# Fitting a minibinder to an oily, acid-lined patch

How do you cover exposed hydrophobic side chains when carboxylates sit right beside them? Nonpolar groups favor being shielded from water, while charged groups need either water or a polar partner. A helical site on a response regulator from Caulobacteraceae poses this problem to an 88-residue minibinder.

Target sequence: MRIPSILVIEDEALVALDLEFTLEEMGWSVAGSLGGVGQALAWLDREPCPDAALLDVNLGGETVFPVAKALAARRIPFAFATGYADMVARSDFSAAPTLIKPVDRDLLKQVLDGLLGKPAGAA

Starting binder: SSRRARRRLYRRLDKLFDVFLADPAFAPYAPEARELRRELRRAVEDAGELRRAVEDNLAAMLRIRREFPHSRLVALFLRISRRYLARS

Co-folded model of the target and the binder:
């Protein structure tokens, strides 16, 4: 069974590195870690599809929604990790799971397990 | 530890040193940080040398934490170093 790969879209370097390390501690690989919309779109055109993605909504003054659209077009599941959940609620992506920063480790695991088709643990 | 795991560790710490050296708050520690970074680079291909370099990094970051007890950057250095030492 292949280790699932996660694309991280986050513009703050320390936050991105913390997420990358946390994902690897949970047993996932990081397919890429990108800080901008243009970088992410170019990456998706060049690289093999990741198994899922984790998206920050605000990327240094631009919103991530063009990347979310590109992921949806490729049928790549994704979740948002953001301080601004109502921006997601007002978007075309309101059904996507949304994690509020600071991201809880157990909730992150639960959300990513759901995106990858793993059953949720018993409550 | 495997060559892939050692190279992955090095890349993570190297990126953290980029953040550390760019932050003016840590300027007094910049010479020590540069030396730790060089030690890690020299050691990445040898498991014993890399363990020693990671131990040196851990010791230095524990000292720095006394002055920056709430730094998320220093905490992440410690977390990464401790996990490597526990598994290697």
């Amino acid at each position: 069974m292949r280790i699932p790969s996660i694309l991280v879209i986050e513009d703050e370097a320390l936050v991105a590195l913390d997420l990358e390390f946390t994902l690897e501690e949970m047993g996932w690989s990081v397919a890429g870690s990108l800080g901008g919309v243009g970088q992410a779109l170019a990456w998706l055109d060049r690289e093999p599809c990741p198994d899922a993605a984790l998206l920050d909504v605000n990327l240094g003054g631009e919103t991530v929604f063009p990347v979310a659209k590109a992921l949806a077009a490729r049928r790549i599941p994704f979740a948002f990790a953001t301080g601004y959940a109502d921006m997601v609620a007002r978007s075309d992506f309101s059904a996507a799971p949304t994690l509020i920063k600071p991201v809880d480790r157990d909730l992150l695991k639960q959300v990513l397990d759901g995106l990858l088709g793993k059953p949720a643990g018993a409550a | 530890s495997s060559r892939r795991a050692r190279r992955r560790l090095y890349r993570r710490l190297d990126k953290l040193f980029d953040v550390f050296l760019a932050d003016p708050a840590f300027a007094p520690y910049a010479p020590e940080a540069r030396e730790l970074r060089r030690e890690l680079r020299r050691a990445v291909e040898d498991a014993g040398e890399l363990r020693r370099a990671v131990e040196d990094n851990l010791a230095a970051m524990l000292r720095i934490r006394r002055e920056f007890p709430h730094s998320r950057l220093v905490a992440l250095f410690l977390r990464i170093s401790r996990r490597y030492l526990a598994r290697s």

All structures here are computed, and each gain or loss in binding is a prediction that no experiment has checked.

Binder helices 1 and 4 face the target's nonpolar Leu14, Leu17 and Phe21 and its acidic Asp18, Glu24 and Glu25. Each design makes one substitution in the incumbent, the best design so far.

## What does R72P do?

The modelled interface improves. On binder helix 4, Arg72 only grazes target Leu14 and Asp18, whereas proline rests against Leu14. Proline often disrupts helices, but here its compact nonpolar ring plausibly suits the leucine. R72P is carried forward in the new incumbent.

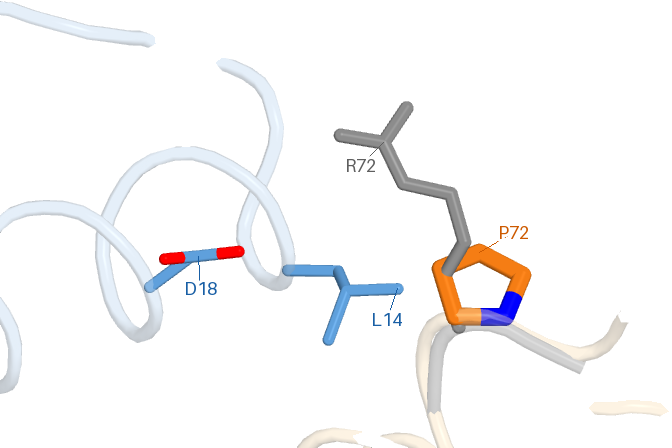
R72P beside target Leu14 and Asp18, with the old side chain gray, the new one orange and target residues blue. Here and below, any dashes link polar atoms that lie close in one sampled model; the text goes by what most predictions agree on, which may be fewer bonds.

## How does R12N fare?

The modelled interface deteriorates. Arg12, on binder helix 1, lies against target Phe21 and forms a salt bridge with Glu24. Asparagine keeps neither contact and is probably too short and polar to cover the ring. The incumbent stays.

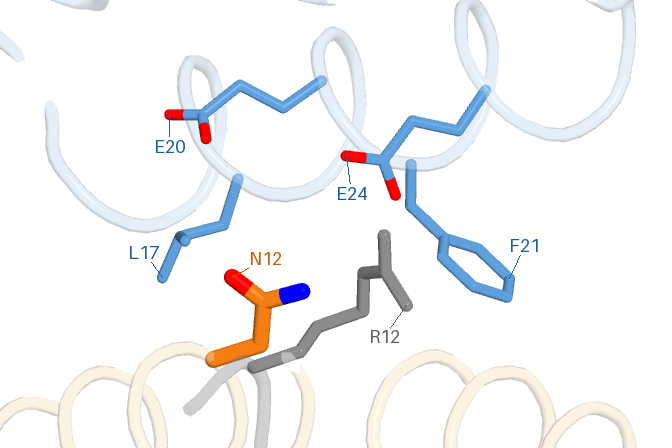
R12N with target Leu17, Glu20, Phe21 and Glu24.

## What happens with R83L?

This design's modelled interface deteriorates sharply. Arg83, on binder helix 4, touches target Phe21 and both touches and charge-pairs with Glu25. Leucine retains only Phe21. Losing the acid's partner likely matters, even though binder Lys15 gains a salt bridge to target Glu20.

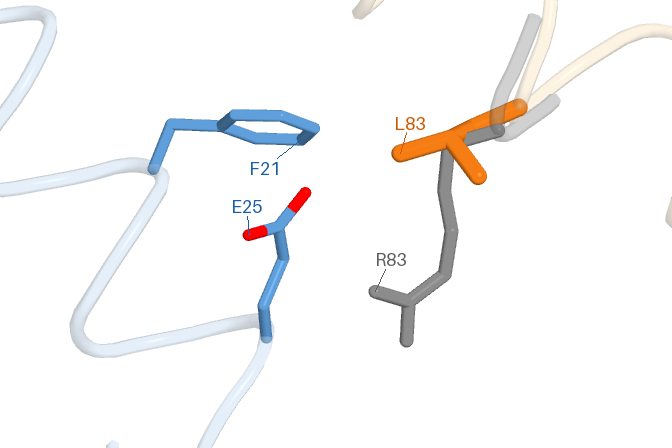
R83L with target Phe21 and Glu25.

## Where does R12V lead?

The modelled interface deteriorates greatly. Valine still meets target Phe21 but gives up the Glu24 salt bridge, and binder Arg11 picks one up. On the other helix, binder Leu76 loses target Leu17, and binder Arg79 loses target Phe21 and Thr22. Valine branches close to the backbone, which suits helices poorly and may shift how the binder sits.

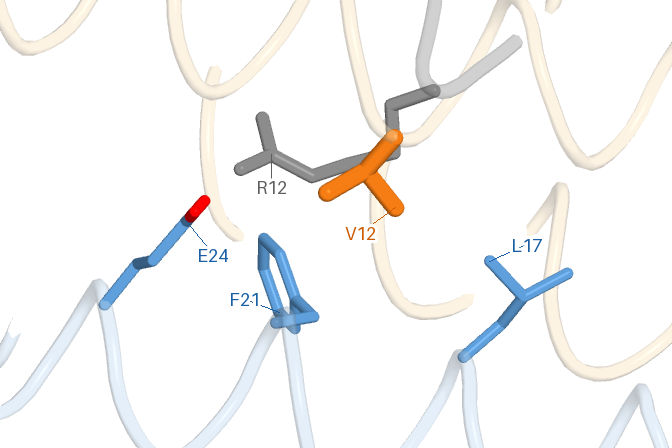
R12V with target Leu17, Phe21 and Glu24.

## What comes of R79K?

The modelled interface deteriorates by a wide margin. Arg79, on binder helix 4, bridges target Asp18 and Glu25, lies against Phe21 and hydrogen-bonds to Thr22, despite the target's positive Arg105 nearby. Lysine keeps just Asp18 and Phe21. Its single amine apparently cannot replace arginine's broad guanidinium group, which can serve several partners at once.

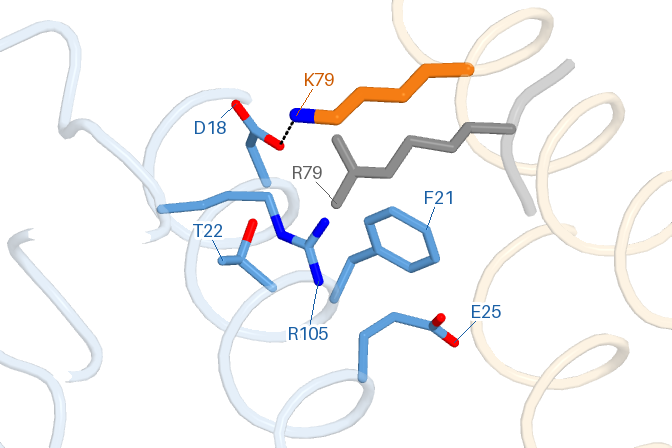
R79K with target Asp18, Phe21, Thr22, Glu25 and Arg105.

## How does I80L compare?

The modelled interface deteriorates steeply. Both isomers touch target Phe21 from binder helix 4, but with leucine, binder Leu76 trades target Leu17 for Leu14, and binder Arg83 stops resting against target Glu25. Side-chain shape may set the alignment of these neighbors, though the contacts do not fully explain so large a loss.

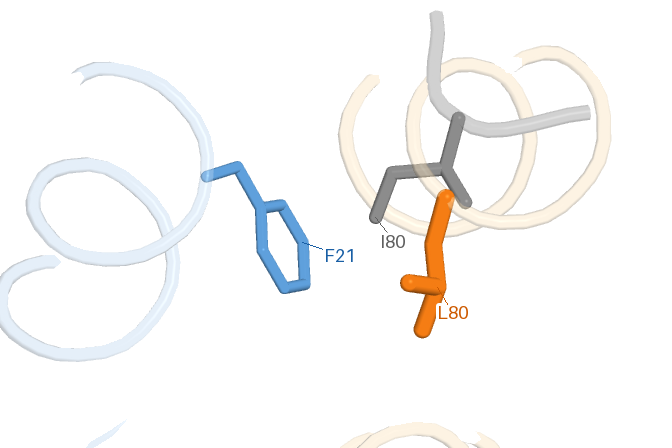
I80L with target Phe21.

## What does R12L change?

The modelled interface holds about level, so the incumbent stays. Leucine keeps target Phe21 and loses the Glu24 salt bridge, while binder Arg8 settles against that glutamate. The bridge therefore looks dispensable. Taken with asparagine and valine, this suggests that binder position 12 needs a helix-friendly side chain that reaches the ring.

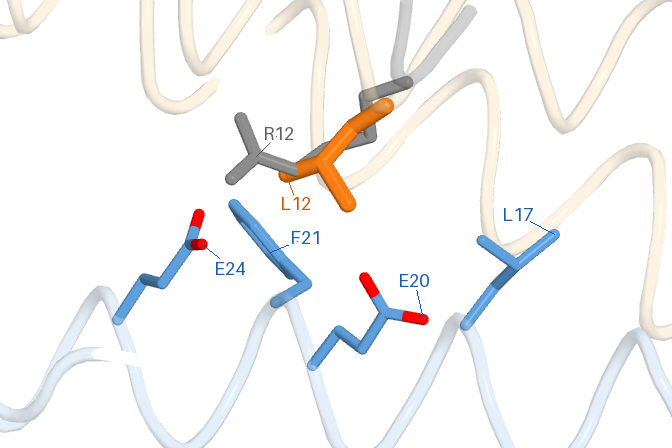
R12L with target Leu17, Glu20, Phe21 and Glu24.

## What follows from L76S?

The modelled interface deteriorates severely. Leu76, on binder helix 4, nestles against target Leu17 and Asp18, whereas serine merely brushes Leu14. Binder Leu16 also loses target Leu17, and binder Arg79 loses target Phe21 and Thr22. The leucine's bulk seems to support contacts on both helices.

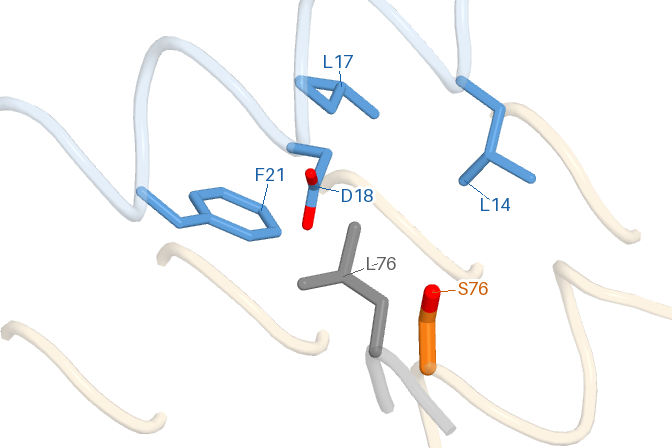
L76S with target Leu14, Leu17, Asp18 and Phe21.

## How does L73Q turn out?

The modelled interface is essentially unchanged. Glutamine, on binder helix 4, touches target Leu14 as leucine does, and binder Val19 gains contact with target Ala13. This position appears to tolerate polarity, but the substitution is not kept.

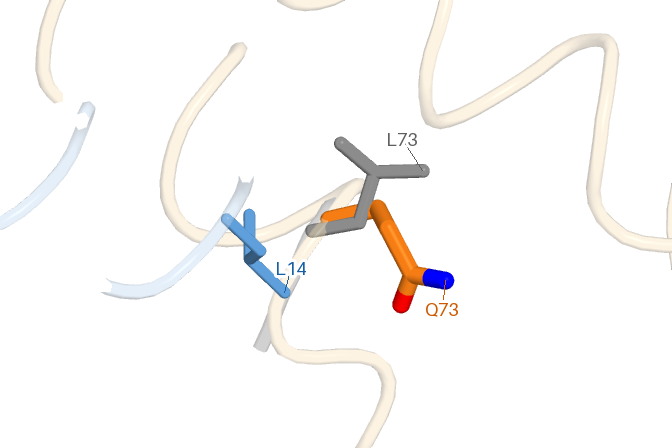
L73Q with target Leu14.

## What is the effect of R79Y?

The modelled interface deteriorates heavily. Tyrosine cannot form binder Arg79's salt bridges to target Asp18 and Glu25, which is a possible cause. The prediction gives no reliable placement, however, so its new contacts are unknown.

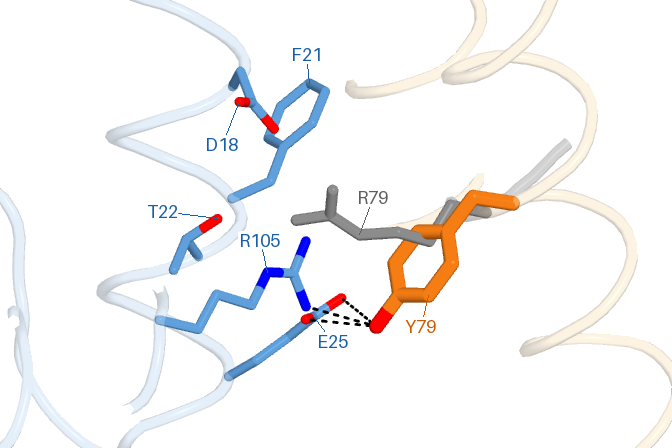
R79Y with target Asp18, Phe21, Thr22, Glu25 and Arg105.

## What about L16Y?

Here the modelled interface deteriorates. Tyrosine on binder helix 1 keeps leucine's contact with target Leu17, and neighbors even add some, including a salt bridge from binder Lys15 to target Glu20. The contacts do not explain the loss, though the larger ring may fit less comfortably.

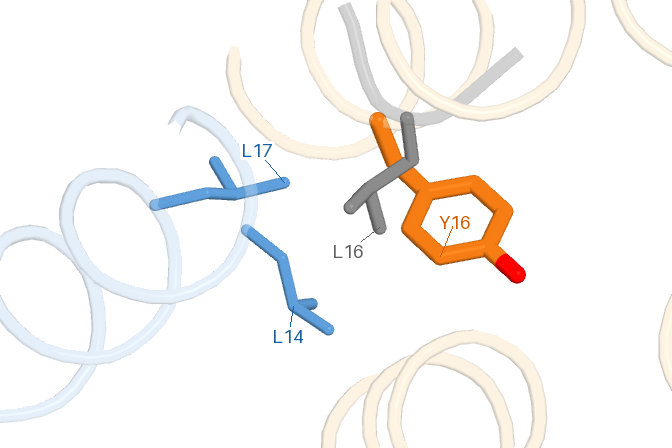
L16Y with target Leu14 and Leu17.

## How does R79M perform?

The modelled interface deteriorates sharply. Methionine is long and flexible but uncharged, and where binder Arg79 reaches two target acids, it makes no lasting contact. Binder Leu16 and Leu76 also let go of target Leu17. Length alone seems insufficient.

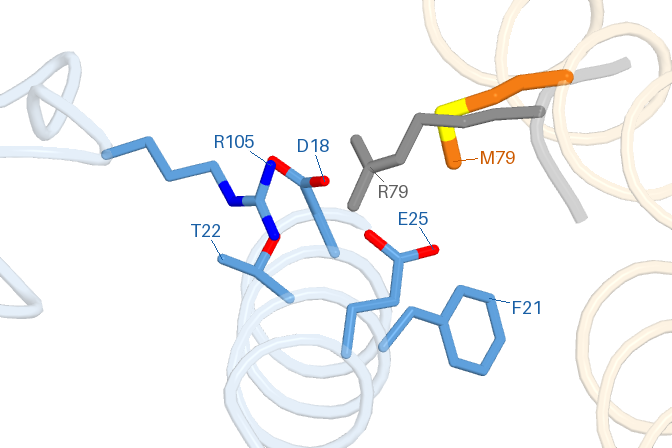
R79M with target Asp18, Phe21, Thr22, Glu25 and Arg105.

## What does L73H bring?

The modelled interface stays much the same, and the incumbent remains. Like glutamine, histidine preserves the contact with target Leu14, while binder Val19 meets target Ala13. Three quite different side chains fare alike, suggesting that binder position 73 is permissive.

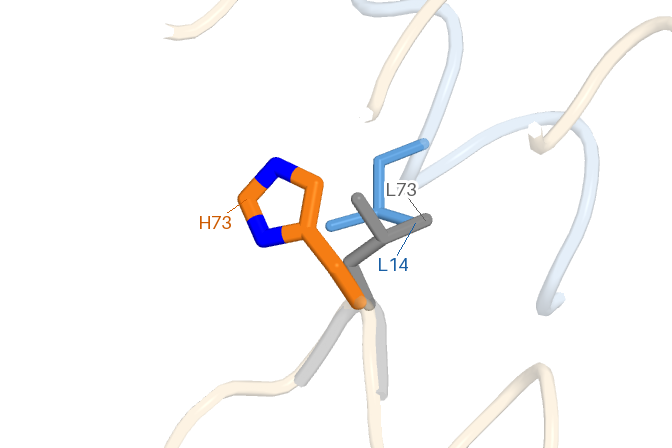
L73H with target Leu14.

## What happens with R79V?

The modelled interface deteriorates greatly. Short, nonpolar valine replaces binder Arg79's network with no stable target contact. Binder Leu16 and Leu76 lose target Leu17, and binder Ile80 loses target Phe21, so the polar network may also hold the nonpolar surfaces together.

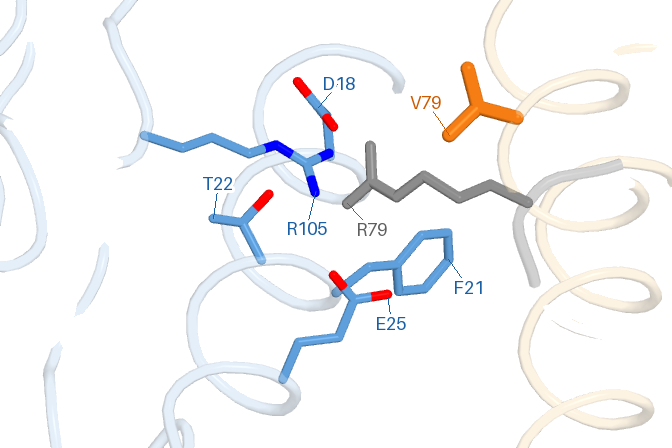
R79V with target Asp18, Phe21, Thr22, Glu25 and Arg105.

## How does K15F fare?

The modelled interface deteriorates. Lys15, on binder helix 1, lies against target Leu17, and phenylalanine extends that reach to Ala13 and Leu14. But binder Pro72 loses target Leu14, and binder Arg12 moves from target Phe21 to Leu17. The ring may win its contacts at its neighbors' expense.

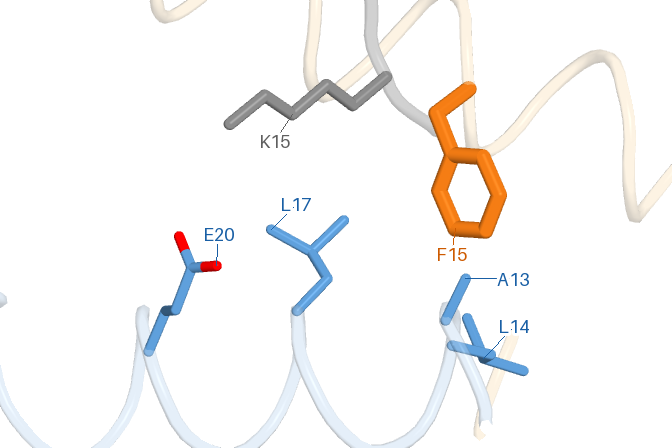
K15F with target Ala13, Leu14, Leu17 and Glu20.

## Where does L76Q lead?

The modelled interface deteriorates severely. Glutamine exchanges binder Leu76's packing against target Leu17 and Asp18 for a hydrogen bond to Asp18. As with serine, binder Arg79 loses target Phe21 and Thr22. The new bond seems a poor substitute for nonpolar bulk.

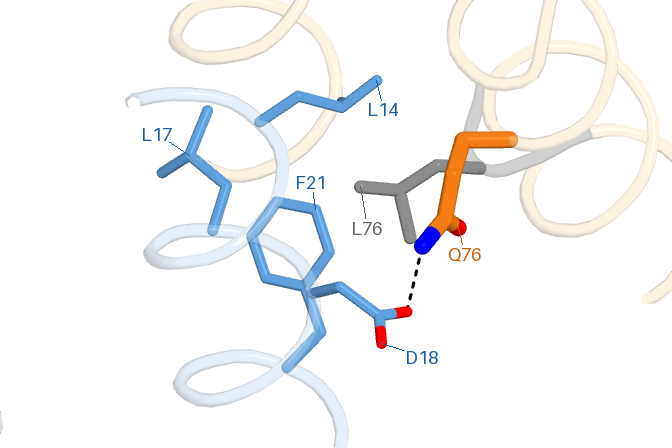
L76Q with target Leu14, Leu17, Asp18 and Phe21.

## What comes of L16N?

The modelled interface deteriorates steeply. Binder Leu16 sits against target Leu17, which asparagine hardly reaches, and new contacts from binder Arg8 and Arg12 to target acids do not compensate. Alongside tyrosine, this points to a preference for a medium-sized hydrophobic side chain.

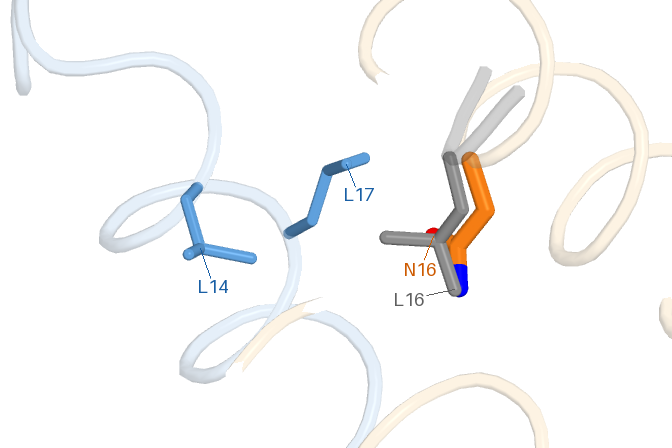
L16N with target Leu14 and Leu17.

## How does R79N compare?

The modelled interface deteriorates by a large margin. Asparagine can donate hydrogen bonds, yet it holds none of binder Arg79's partners, probably for lack of reach and charge. Binder Leu16 and Leu76 again lose target Leu17.

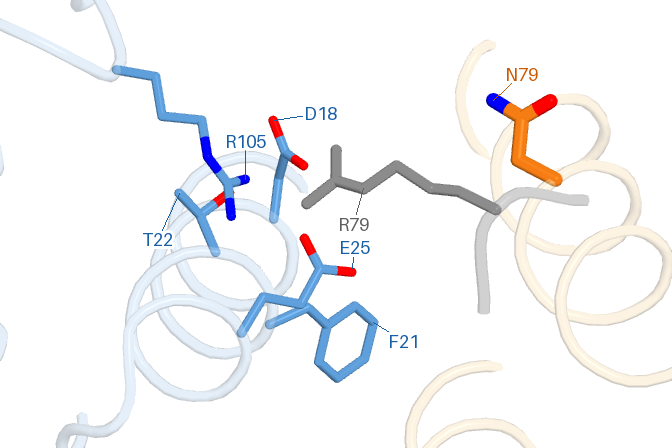
R79N with target Asp18, Phe21, Thr22, Glu25 and Arg105.

## What does V19I do?

The modelled interface improves. Val19, on binder helix 1, only skims target Ala13 and Leu17, while isoleucine settles against Ala13 and Leu14. One extra carbon plausibly closes a gap without displacing neighbors. V19I is carried forward.

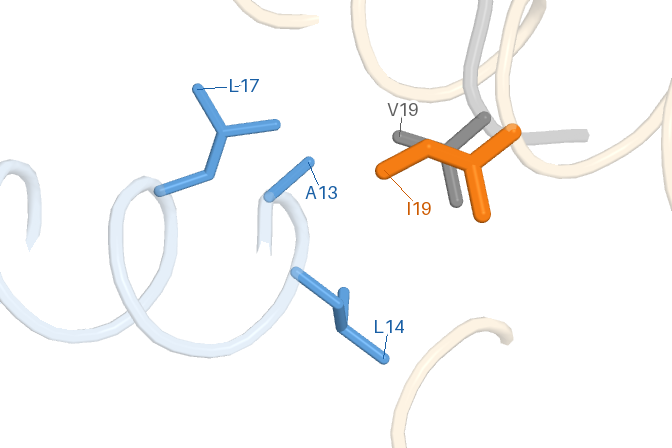
V19I with target Ala13, Leu14 and Leu17.

## What this target asks of a binder

The best design combines R72P and V19I. Its modelled interface is confidently predicted and greatly improved over the start.

Final binder: SSRRARRRLYRRLDKLFDIFLADPAFAPYAPEARELRRELRRAVEDAGELRRAVEDNLAAMLRIRREFPHSPLVALFLRISRRYLARS

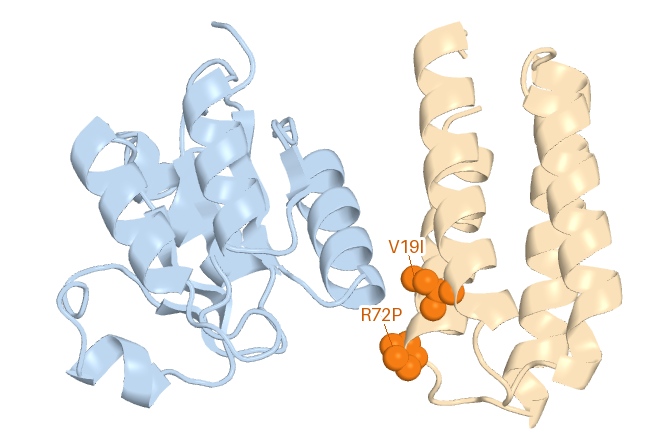
The final complex, with the target pale blue, the binder pale orange and the side chains from V19I and R72P as orange spheres.

The predictions favor a hydrophobic center with closely fitted shapes. Binder Leu16 and Leu76 cover target Leu17, binder Ile80 meets target Phe21, and binder Ile19 and Pro72 extend the cover around target Leu14. Both gains come where a glancing contact becomes steady nonpolar packing.

For the target's acids, the predictions favor arginine at binder position 79, spanning target Asp18, Thr22 and Glu25, and at position 83, beside target Phe21 and Glu25. Binder position 12 accepts arginine or leucine against target Phe21, and position 73 accepts leucine, glutamine or histidine.

In the binder, the predictions argue against replacing Arg79, even with lysine, and against polar residues at 16 or 76, aromatic rings at 15 or 16, valine or asparagine at 12, and leucine at 80 or 83.